The target was a TerB family tellurite resistance protein from Sodaliphilus pleomorphus, or possibly one domain of it. Its binding site combined helices and loops, with hydrophobic side chains set among polar and charged ones.

Target sequence: MIDSNLFNSHEKAVVVSLLIEMANVDDNVAFEELVTTNNIFARLGIDRDTFETGRALDTKYAIEAVKAMTDEQKIVLGKLLVEVIDADDKVTHAELALLNHICRQSGIDVILNKKEEKSPTEKSEKTRK

Starting minibinder, 66 residues: DEESEIEAELKKRLKEPYRDESGFDYDPLRELYEEFKAENPGDSGKALKIFMLQLFAILAEFRSEQ

Predicted starting complex, target first:
Amino acid sequence: MIDSNLFNSHEKAVVVSLLIEMANVDDNVAFEELVTTNNIFARLGIDRDTFETGRALDTKYAIEAVKAMTDEQKIVLGKLLVEVIDADDKVTHAELALLNHICRQSGIDVILNKKEEKSPTEKSEKTRK
Amino acid sequence: DEESEIEAELKKRLKEPYRDESGFDYDPLRELYEEFKAENPGDSGKALKIFMLQLFAILAEFRSEQ
């Protein structure tokens, strides 16, 4: 469960911006992606003002803002992005490409790679980007 | 404008949103989504983005009013 205090208002708007971009990456948002994304917004306590701020953010600026987030925030954000693309049990090439772009540009990928290398129970066969 | 018209129509159709323990009953929303897709077959990607954005705004507003 996401702690609604993990992100401040500006960080919540950044999360809104990126989740919108992910949900609409194929120009054909599935209903399950709408439901999942709204449930995430509810869990984060996104009010209308924060939503409107986030929808107006440029994606490049949102990605830069993620760079300044903590490791815990980056891990959670990465999981939220995956939750959206996995919502309808179909993952497209466009969704994977956008996920990789966001994770590489924001530093999420670095944090996830460090966590994977530390766990002896995780398989060494995977390198995620 | 088109976004204002979509918002007004969504608010009219969602006047009495049904809610379960997780916040909202999504059955009436699925019907509305399918109607909207059917009315915009040649340009559904752009139309669905507008629908999604206005829907999220309305649902965020409803959460604030509780």

All structures and outcomes described here were predicted by computation, and none was checked in the laboratory.

The starting binder, which served as the first lead, engaged the site mainly through its second and third helices. Helix 2 covered target F31, while helix 3 ran from target N28 across L34 and F51 to R48. Helix 1 added salt bridges to target R48 and R55.

The first design changed F to L at position 24, R to Q at 30 and A to G at 60. In this variant, the binder's predicted hold on the target was far weaker. No reliable pose emerged, so only the old contacts offered clues. Binder R30 had lain against target F31 and paired with E32, a salt bridge that neutral glutamine cannot form. Glycine may also have loosened helix 3 beside target D47 and R48, whereas the loop residue F24 had only grazed the target.

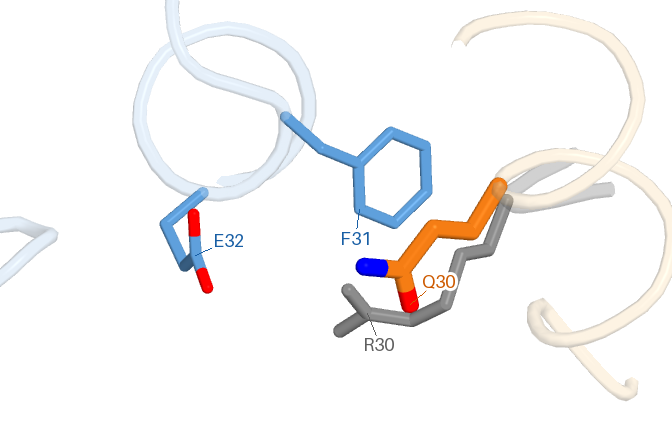
R to Q at binder position 30 near target F31 and E32, with the old side chain in gray, the new one in orange and target residues in blue. The close-ups each come from a single predicted structure, whose polar contacts are dashed; the discussion ignores those that don't recur across predictions.

The next design changed F to N at position 24, Y to W at 33 and S to N at 64. Predicted recognition of the target was much poorer, again without a dependable pose. Of the three original residues, only Y33 had made substantial contact, touching target F31 and L34 and hydrogen-bonding to the V29 backbone. Tryptophan may have been too bulky there, although its effect was not isolated.

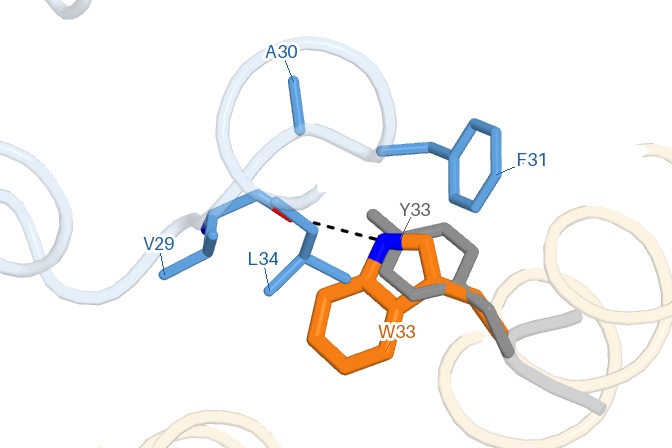
Y to W at binder position 33, with target V29, A30, F31 and L34.

With E to L at position 7, Y to R at 33 and L to I at 53, the modelled association deteriorated sharply. The binder could not be placed with confidence. Leucine could not keep E7's salt bridge to target R48, and arginine brought a charge where Y33 had met hydrophobic side chains. Either seemed a likelier cause than the conservative exchange at 53.

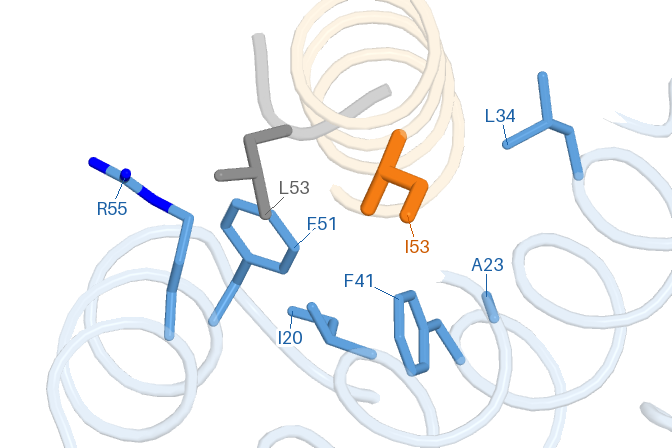
L to I at binder position 53, with target I20, A23, L34, F41, F51 and R55.

Following Y to V at position 26 and L to Y at 53, the complex was predicted to be about as stable as with the current lead, which was retained. Valine in helix 2 still touched target F31 but gave up V35 and the hydrogen bonds to N38 and N39. Tyrosine in helix 3 rested on target I20 and R55, as leucine had. Both positions apparently allowed some latitude in size.

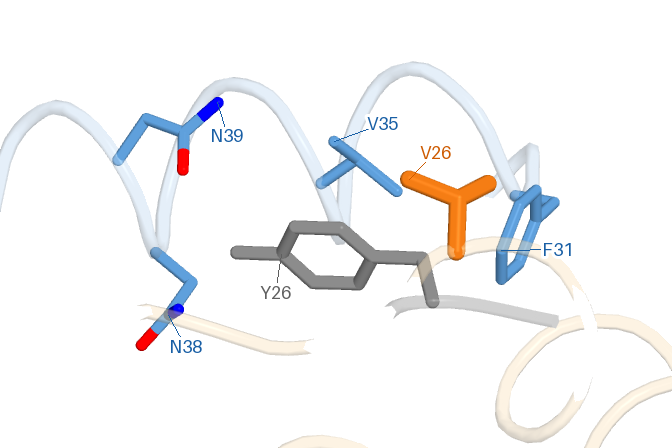
Y to V at binder position 26, with target F31, V35, N38 and N39.

After Y to D at position 26 and R to K at 30, the binder was expected to hold the target far more loosely than the current lead did. No trustworthy pose was found. Aspartate offered little surface to replace tyrosine against target F31 and V35. Lysine kept the positive charge, but perhaps could not both cover F31 and reach E32 as arginine's flat guanidinium group allowed.

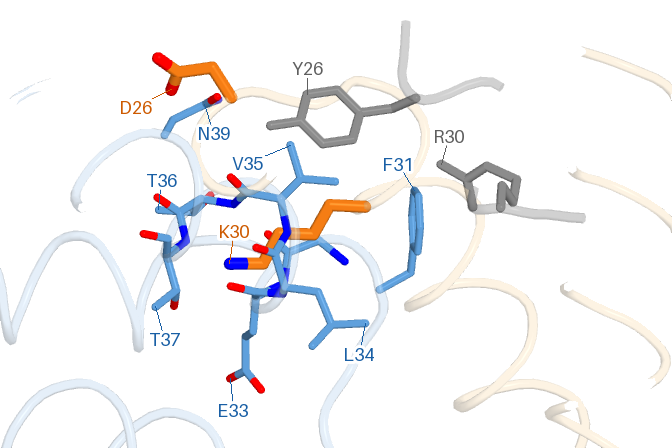
Y to D at binder position 26 and R to K at 30, laid onto the earlier pose beside target F31 to T37 and N39.

In the variant with K to S at position 11 and A to E at 60, the computed interaction was weakened. Serine removed a like charge near target R48, but the binder shifted and neither new residue kept a steady contact. Binder K37 and S44 gained hydrogen bonds, while the salt bridge from E7 to target R48 was lost. Glutamate may have fitted poorly where alanine had nestled against the acidic target D47.

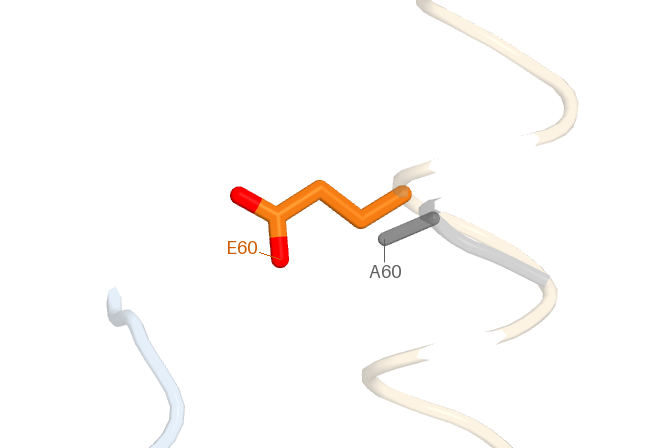
A to E at binder position 60, with the old binder laid onto the new pose and no target residue close enough to draw.

With Q to L at position 54 and R to K at 63, the binder's predicted hold was essentially unchanged, and the lead stayed. Q54 had hydrogen-bonded to target R55, and R63 had engaged N38, F41, A42 and the I46 backbone. Neither replacement made steady contact in the shifted pose. New hydrogen bonds from binder K37 and S44 to target N28, V29 and N24 may have compensated.

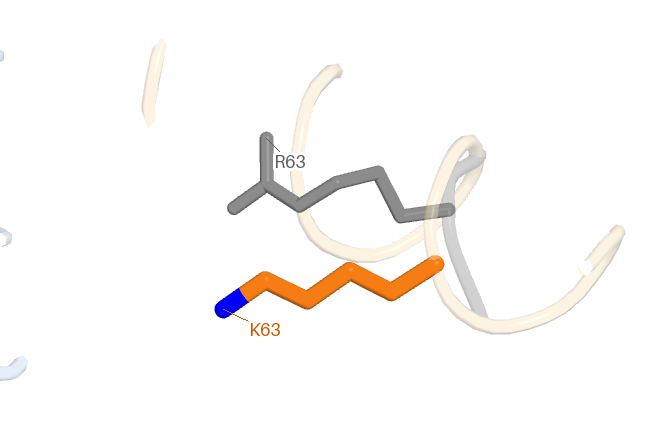
R to K at binder position 63, with the old binder laid onto the new pose and no target residue within drawing range.

Another design changed E to A at position 3, L to Y at 53 and A to K at 60. Modelled recognition remained intact, without displacing the lead. The pose moved again, leaving positions 3 and 60 without steady contact. Binder Y53 now lay against target R48, F51 and E52, hydrogen-bonding to the last. Lysine at 60 was thus tolerated, but in a different arrangement.

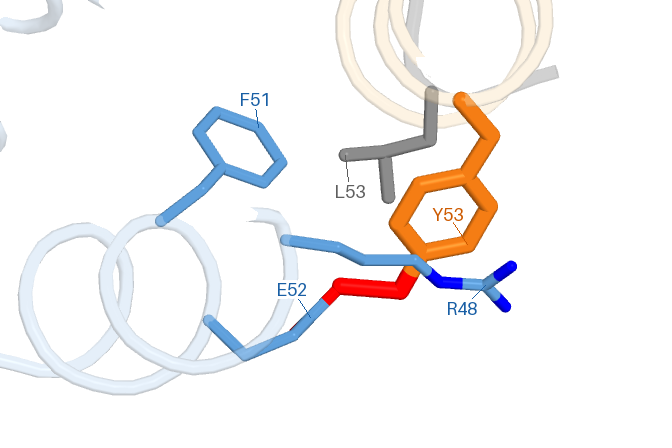
L to Y at binder position 53 beside target R48, F51 and E52, with the old binder laid onto the new pose.

With Y to E at position 26 and F to L at 56, the predicted association seemed to hold, and the lead was kept. Glutamate touched only target V35. At 56, in the middle of the interface, leucine lost target L34 but retained T37, N38, F41 and F51, suggesting that this hydrophobic patch did not require an aromatic ring.

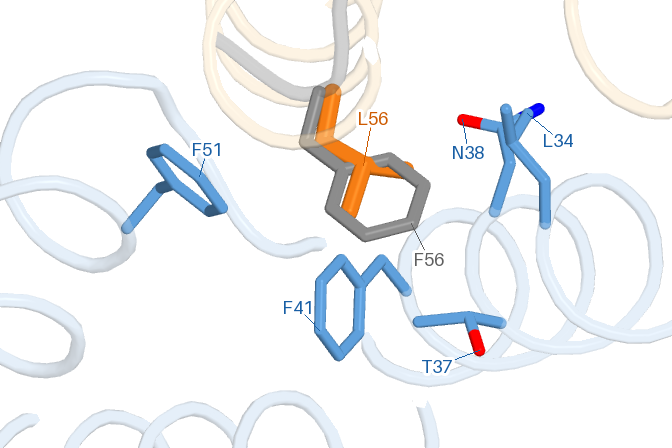
F to L at binder position 56, with target L34, T37, N38, F41 and F51.

Following K to R at position 49 together with F to L at 56, the computed complex was about equally stable, so neither mutation was adopted. Arginine leaned on target N24 as lysine had, and leucine again kept all of phenylalanine's partners except target L34.

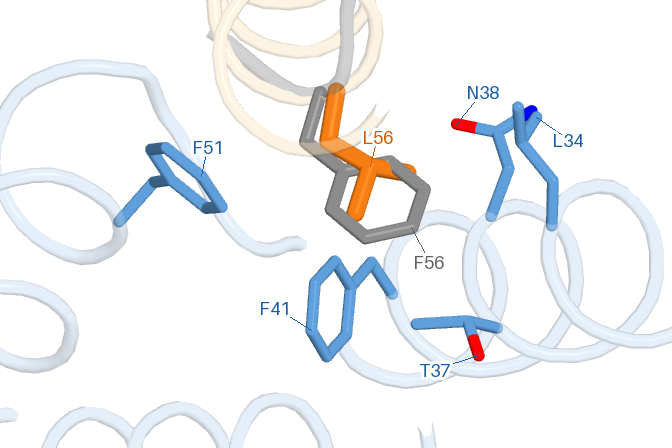
Target L34, T37, N38, F41 and F51 around the F to L mutation at binder position 56.

After R to Y at position 30 and A to H at 60, the binder was predicted to grip much more loosely than the current lead. Its placement was uncertain. Tyrosine could not form a salt bridge with target E32, and histidine may have crowded D47 and R48. All three designs replacing R30 had fared badly, though each carried other mutations.

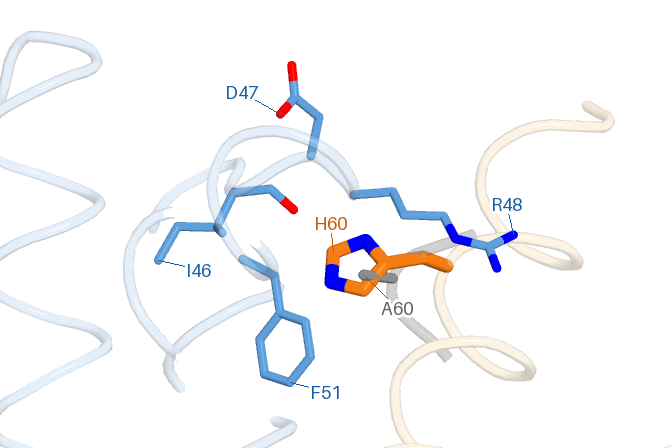
A to H at binder position 60, with target I46, D47, R48 and F51.

In the variant with F to L at position 24 and L to I at 53, the modelled interaction was preserved, and the lead stood. Leucine merely brushed target N38, while isoleucine kept I20 and R55 and added F51. This suggested that the accompanying mutations had caused the large losses when these two were tried earlier.

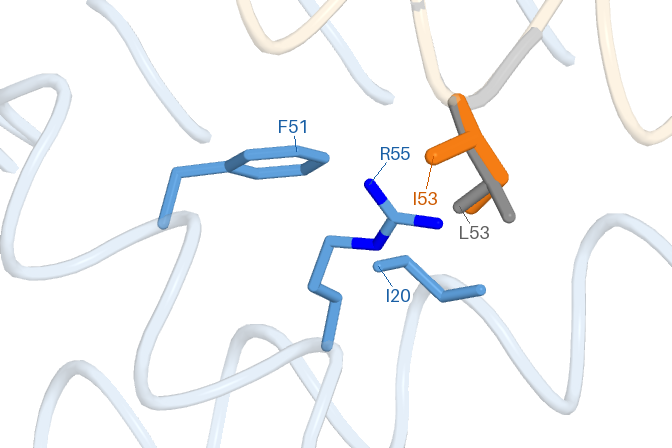
L to I at binder position 53, with target I20, F51 and R55.

The next design changed R to K at position 19, L to E at 48 and F to L at 56. The binder's predicted hold was stronger, and this became the current lead. Binder L48 had rested on target N28, whereas E48 lay against V29 and hydrogen-bonded to its backbone. L56 kept all five of phenylalanine's partners, and the loop position 19 still made no steady contact. Binder Y18 and K37 gained hydrogen bonds to target N38 and N28, and E3 replaced E7 in pairing with R48. Since leucine at 56 had brought no gain before, a carboxylate suited to the exposed target backbone was a plausible, though unisolated, explanation.

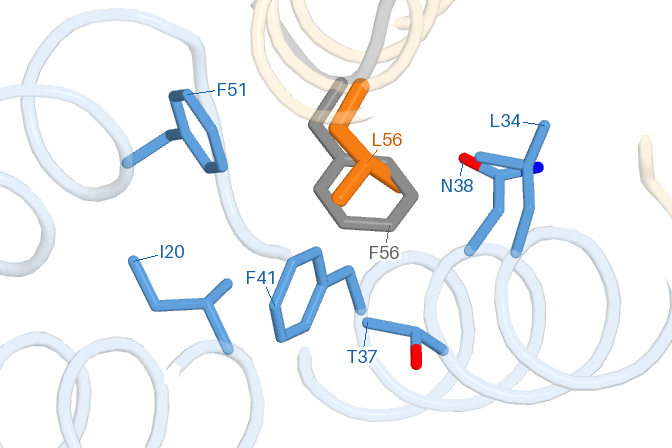
F to L at binder position 56, with target I20, L34, T37, N38, F41 and F51.

The new lead then received E to Y at position 21, K to T at 37 and L to G at 53. Predicted recognition was poorer. Tyrosine traded target N39 for N38 and A42, and the short threonine lost the hydrogen bond to N28. Glycine made a backbone hydrogen bond to target R55 but left I20 uncovered. As isoleucine and tyrosine had been tolerated, position 53 probably needed some hydrophobic bulk.

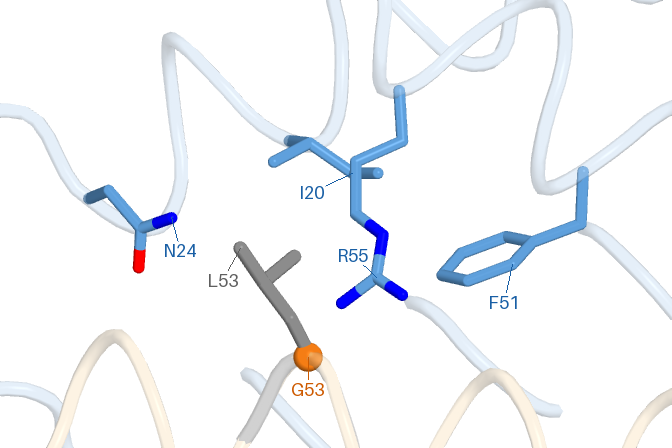
L to G at binder position 53, with target I20, N24, F51 and R55.

With Y to F at position 33 and E to K at 61, the computed association improved, and both mutations entered the current lead. Phenylalanine gave up the hydrogen bond to the target V29 backbone, but packed against that residue as well as F31 and L34. A purely nonpolar ring may have suited this cluster better. Position 61 only skimmed target R48 before and after, so the contacts did not reveal its contribution.

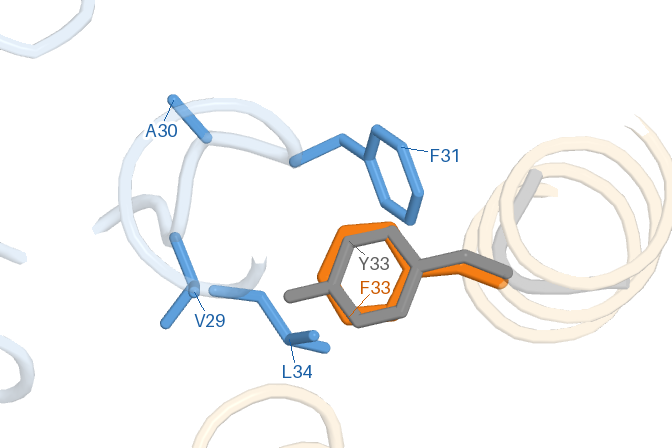
Y to F at binder position 33, with target V29, A30, F31 and L34.

Following M to L at position 52 and L to F at 55, the complex was predicted to be far less stable. Leucine kept target A23, V29 and L34, and phenylalanine added N38 to its contact with L34. However, binder F33 and K49 lost touch with target V29, and the backbone hydrogen bond between binder G45 and target D27 disappeared. The branched leucine or the larger ring may have disturbed the fit along this target loop.

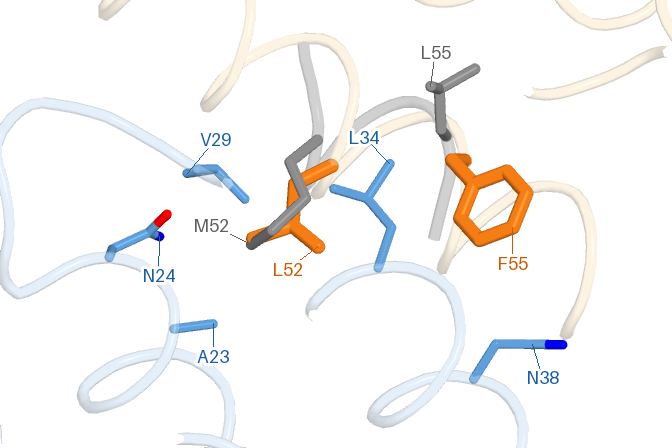
M to L at binder position 52 and L to F at 55, with target A23, N24, V29, L34 and N38.

After Y to E at position 26 and K to R at 49, the binder was expected to hold on more loosely than the current lead. Glutamate retained target F31 and V35 but lost the hydrogen bonds to N38 and N39. Arginine lost those that K49 now made to the backbone of target N24 and D26. Both mutations had been tolerated in the starting binder, so their cost apparently depended on their combination or on the remodelled interface.

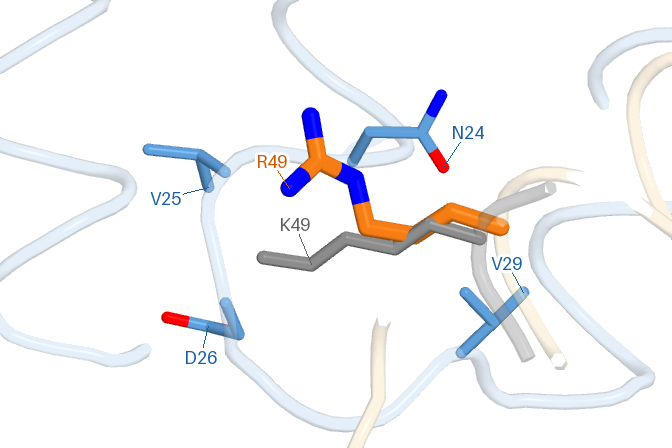
K to R at binder position 49, with target N24, V25, D26 and V29.

In the variant with D to S at position 20, K to R at 49 and S to G at 64, the predicted interaction was weakened. Serine lost contact with target A42, and glycine lost a hydrogen bond to the R48 backbone. Arginine gained a salt bridge to target D27, but binder positions 45, 48 and 49 all lost hydrogen bonds to that loop's backbone. The added charge pair apparently did not repay these losses.

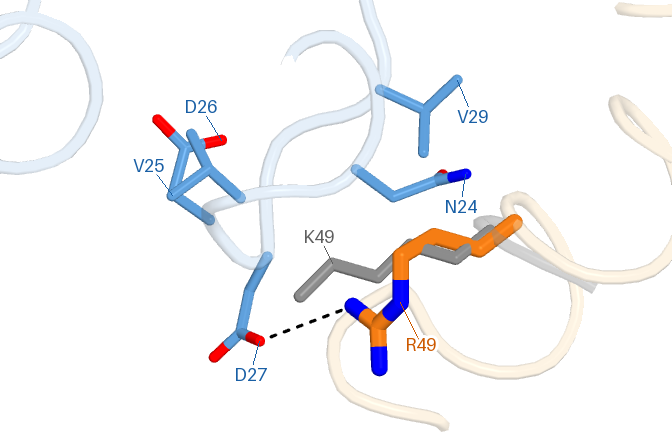
K to R at binder position 49, with target N24, V25, D26, D27 and V29.

With F to I at position 24, A to S at 57 and K to E at 61, the binder's modelled hold was far weaker. Isoleucine hardly reached target N38. Serine kept target F51 and exchanged contact with R48 for a hydrogen bond to E52. E61 formed a salt bridge to target R48, while binder E3 lost its own, and Y18 and D20 lost their target contacts. The size of the decline was not clear from these exchanges.

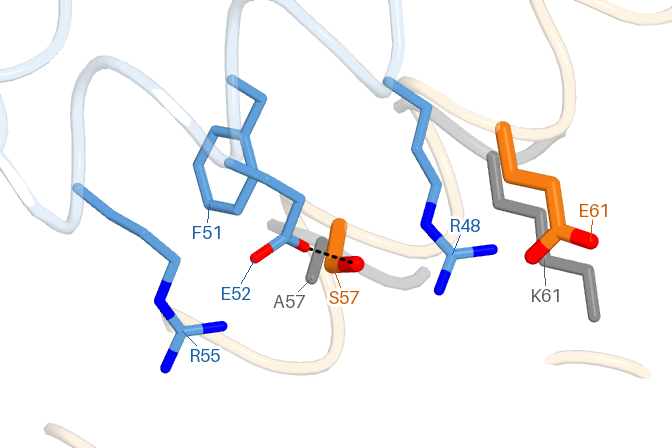
A to S at binder position 57 and K to E at 61, with target R48, F51, E52 and R55.

The best design overall therefore carried R to K at position 19, Y to F at 33, L to E at 48, F to L at 56 and E to K at 61. It was predicted to bind far better than the starting binder, with a confidently modelled interface.

Its sequence: DEESEIEAELKKRLKEPYKDESGFDYDPLRELFEEFKAENPGDSGKAEKIFMLQLLAILAKFRSEQ

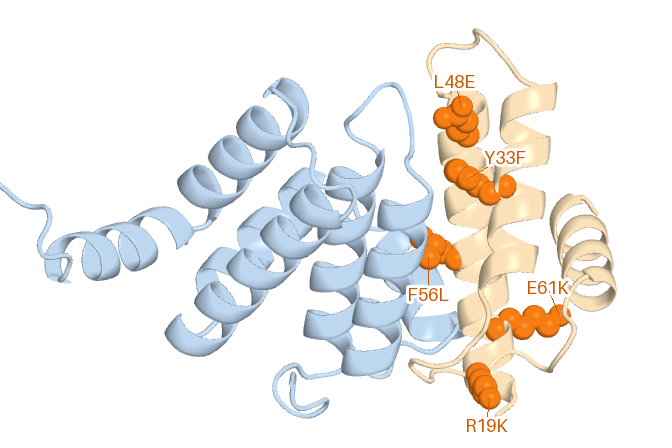
The final complex, with the target in pale blue, the binder in pale orange and side chains differing from the start as orange spheres.

The predictions favored a closely fitted hydrophobic center: binder F33, M52 and L55 around target L34, leucine or phenylalanine at 56 against target F41 and F51, and a sizeable side chain at 53 over target I20. Around it, they favored polar groups that reached the target's backbone, notably binder E48 and K49 along the loop from target N24 to V29. The best design also kept binder R30 at target F31 and E32, Y26 and R63 at target N38, and small alanines at 57 and 60.

The predictions argued against replacing binder R30, placing tryptophan or arginine at 33, putting glycine at 53, or reshaping 52 and 55 together. Because mutations always came in groups, these preferences remained inferences. A new salt bridge was no assurance of better predicted binding when established contacts were lost elsewhere.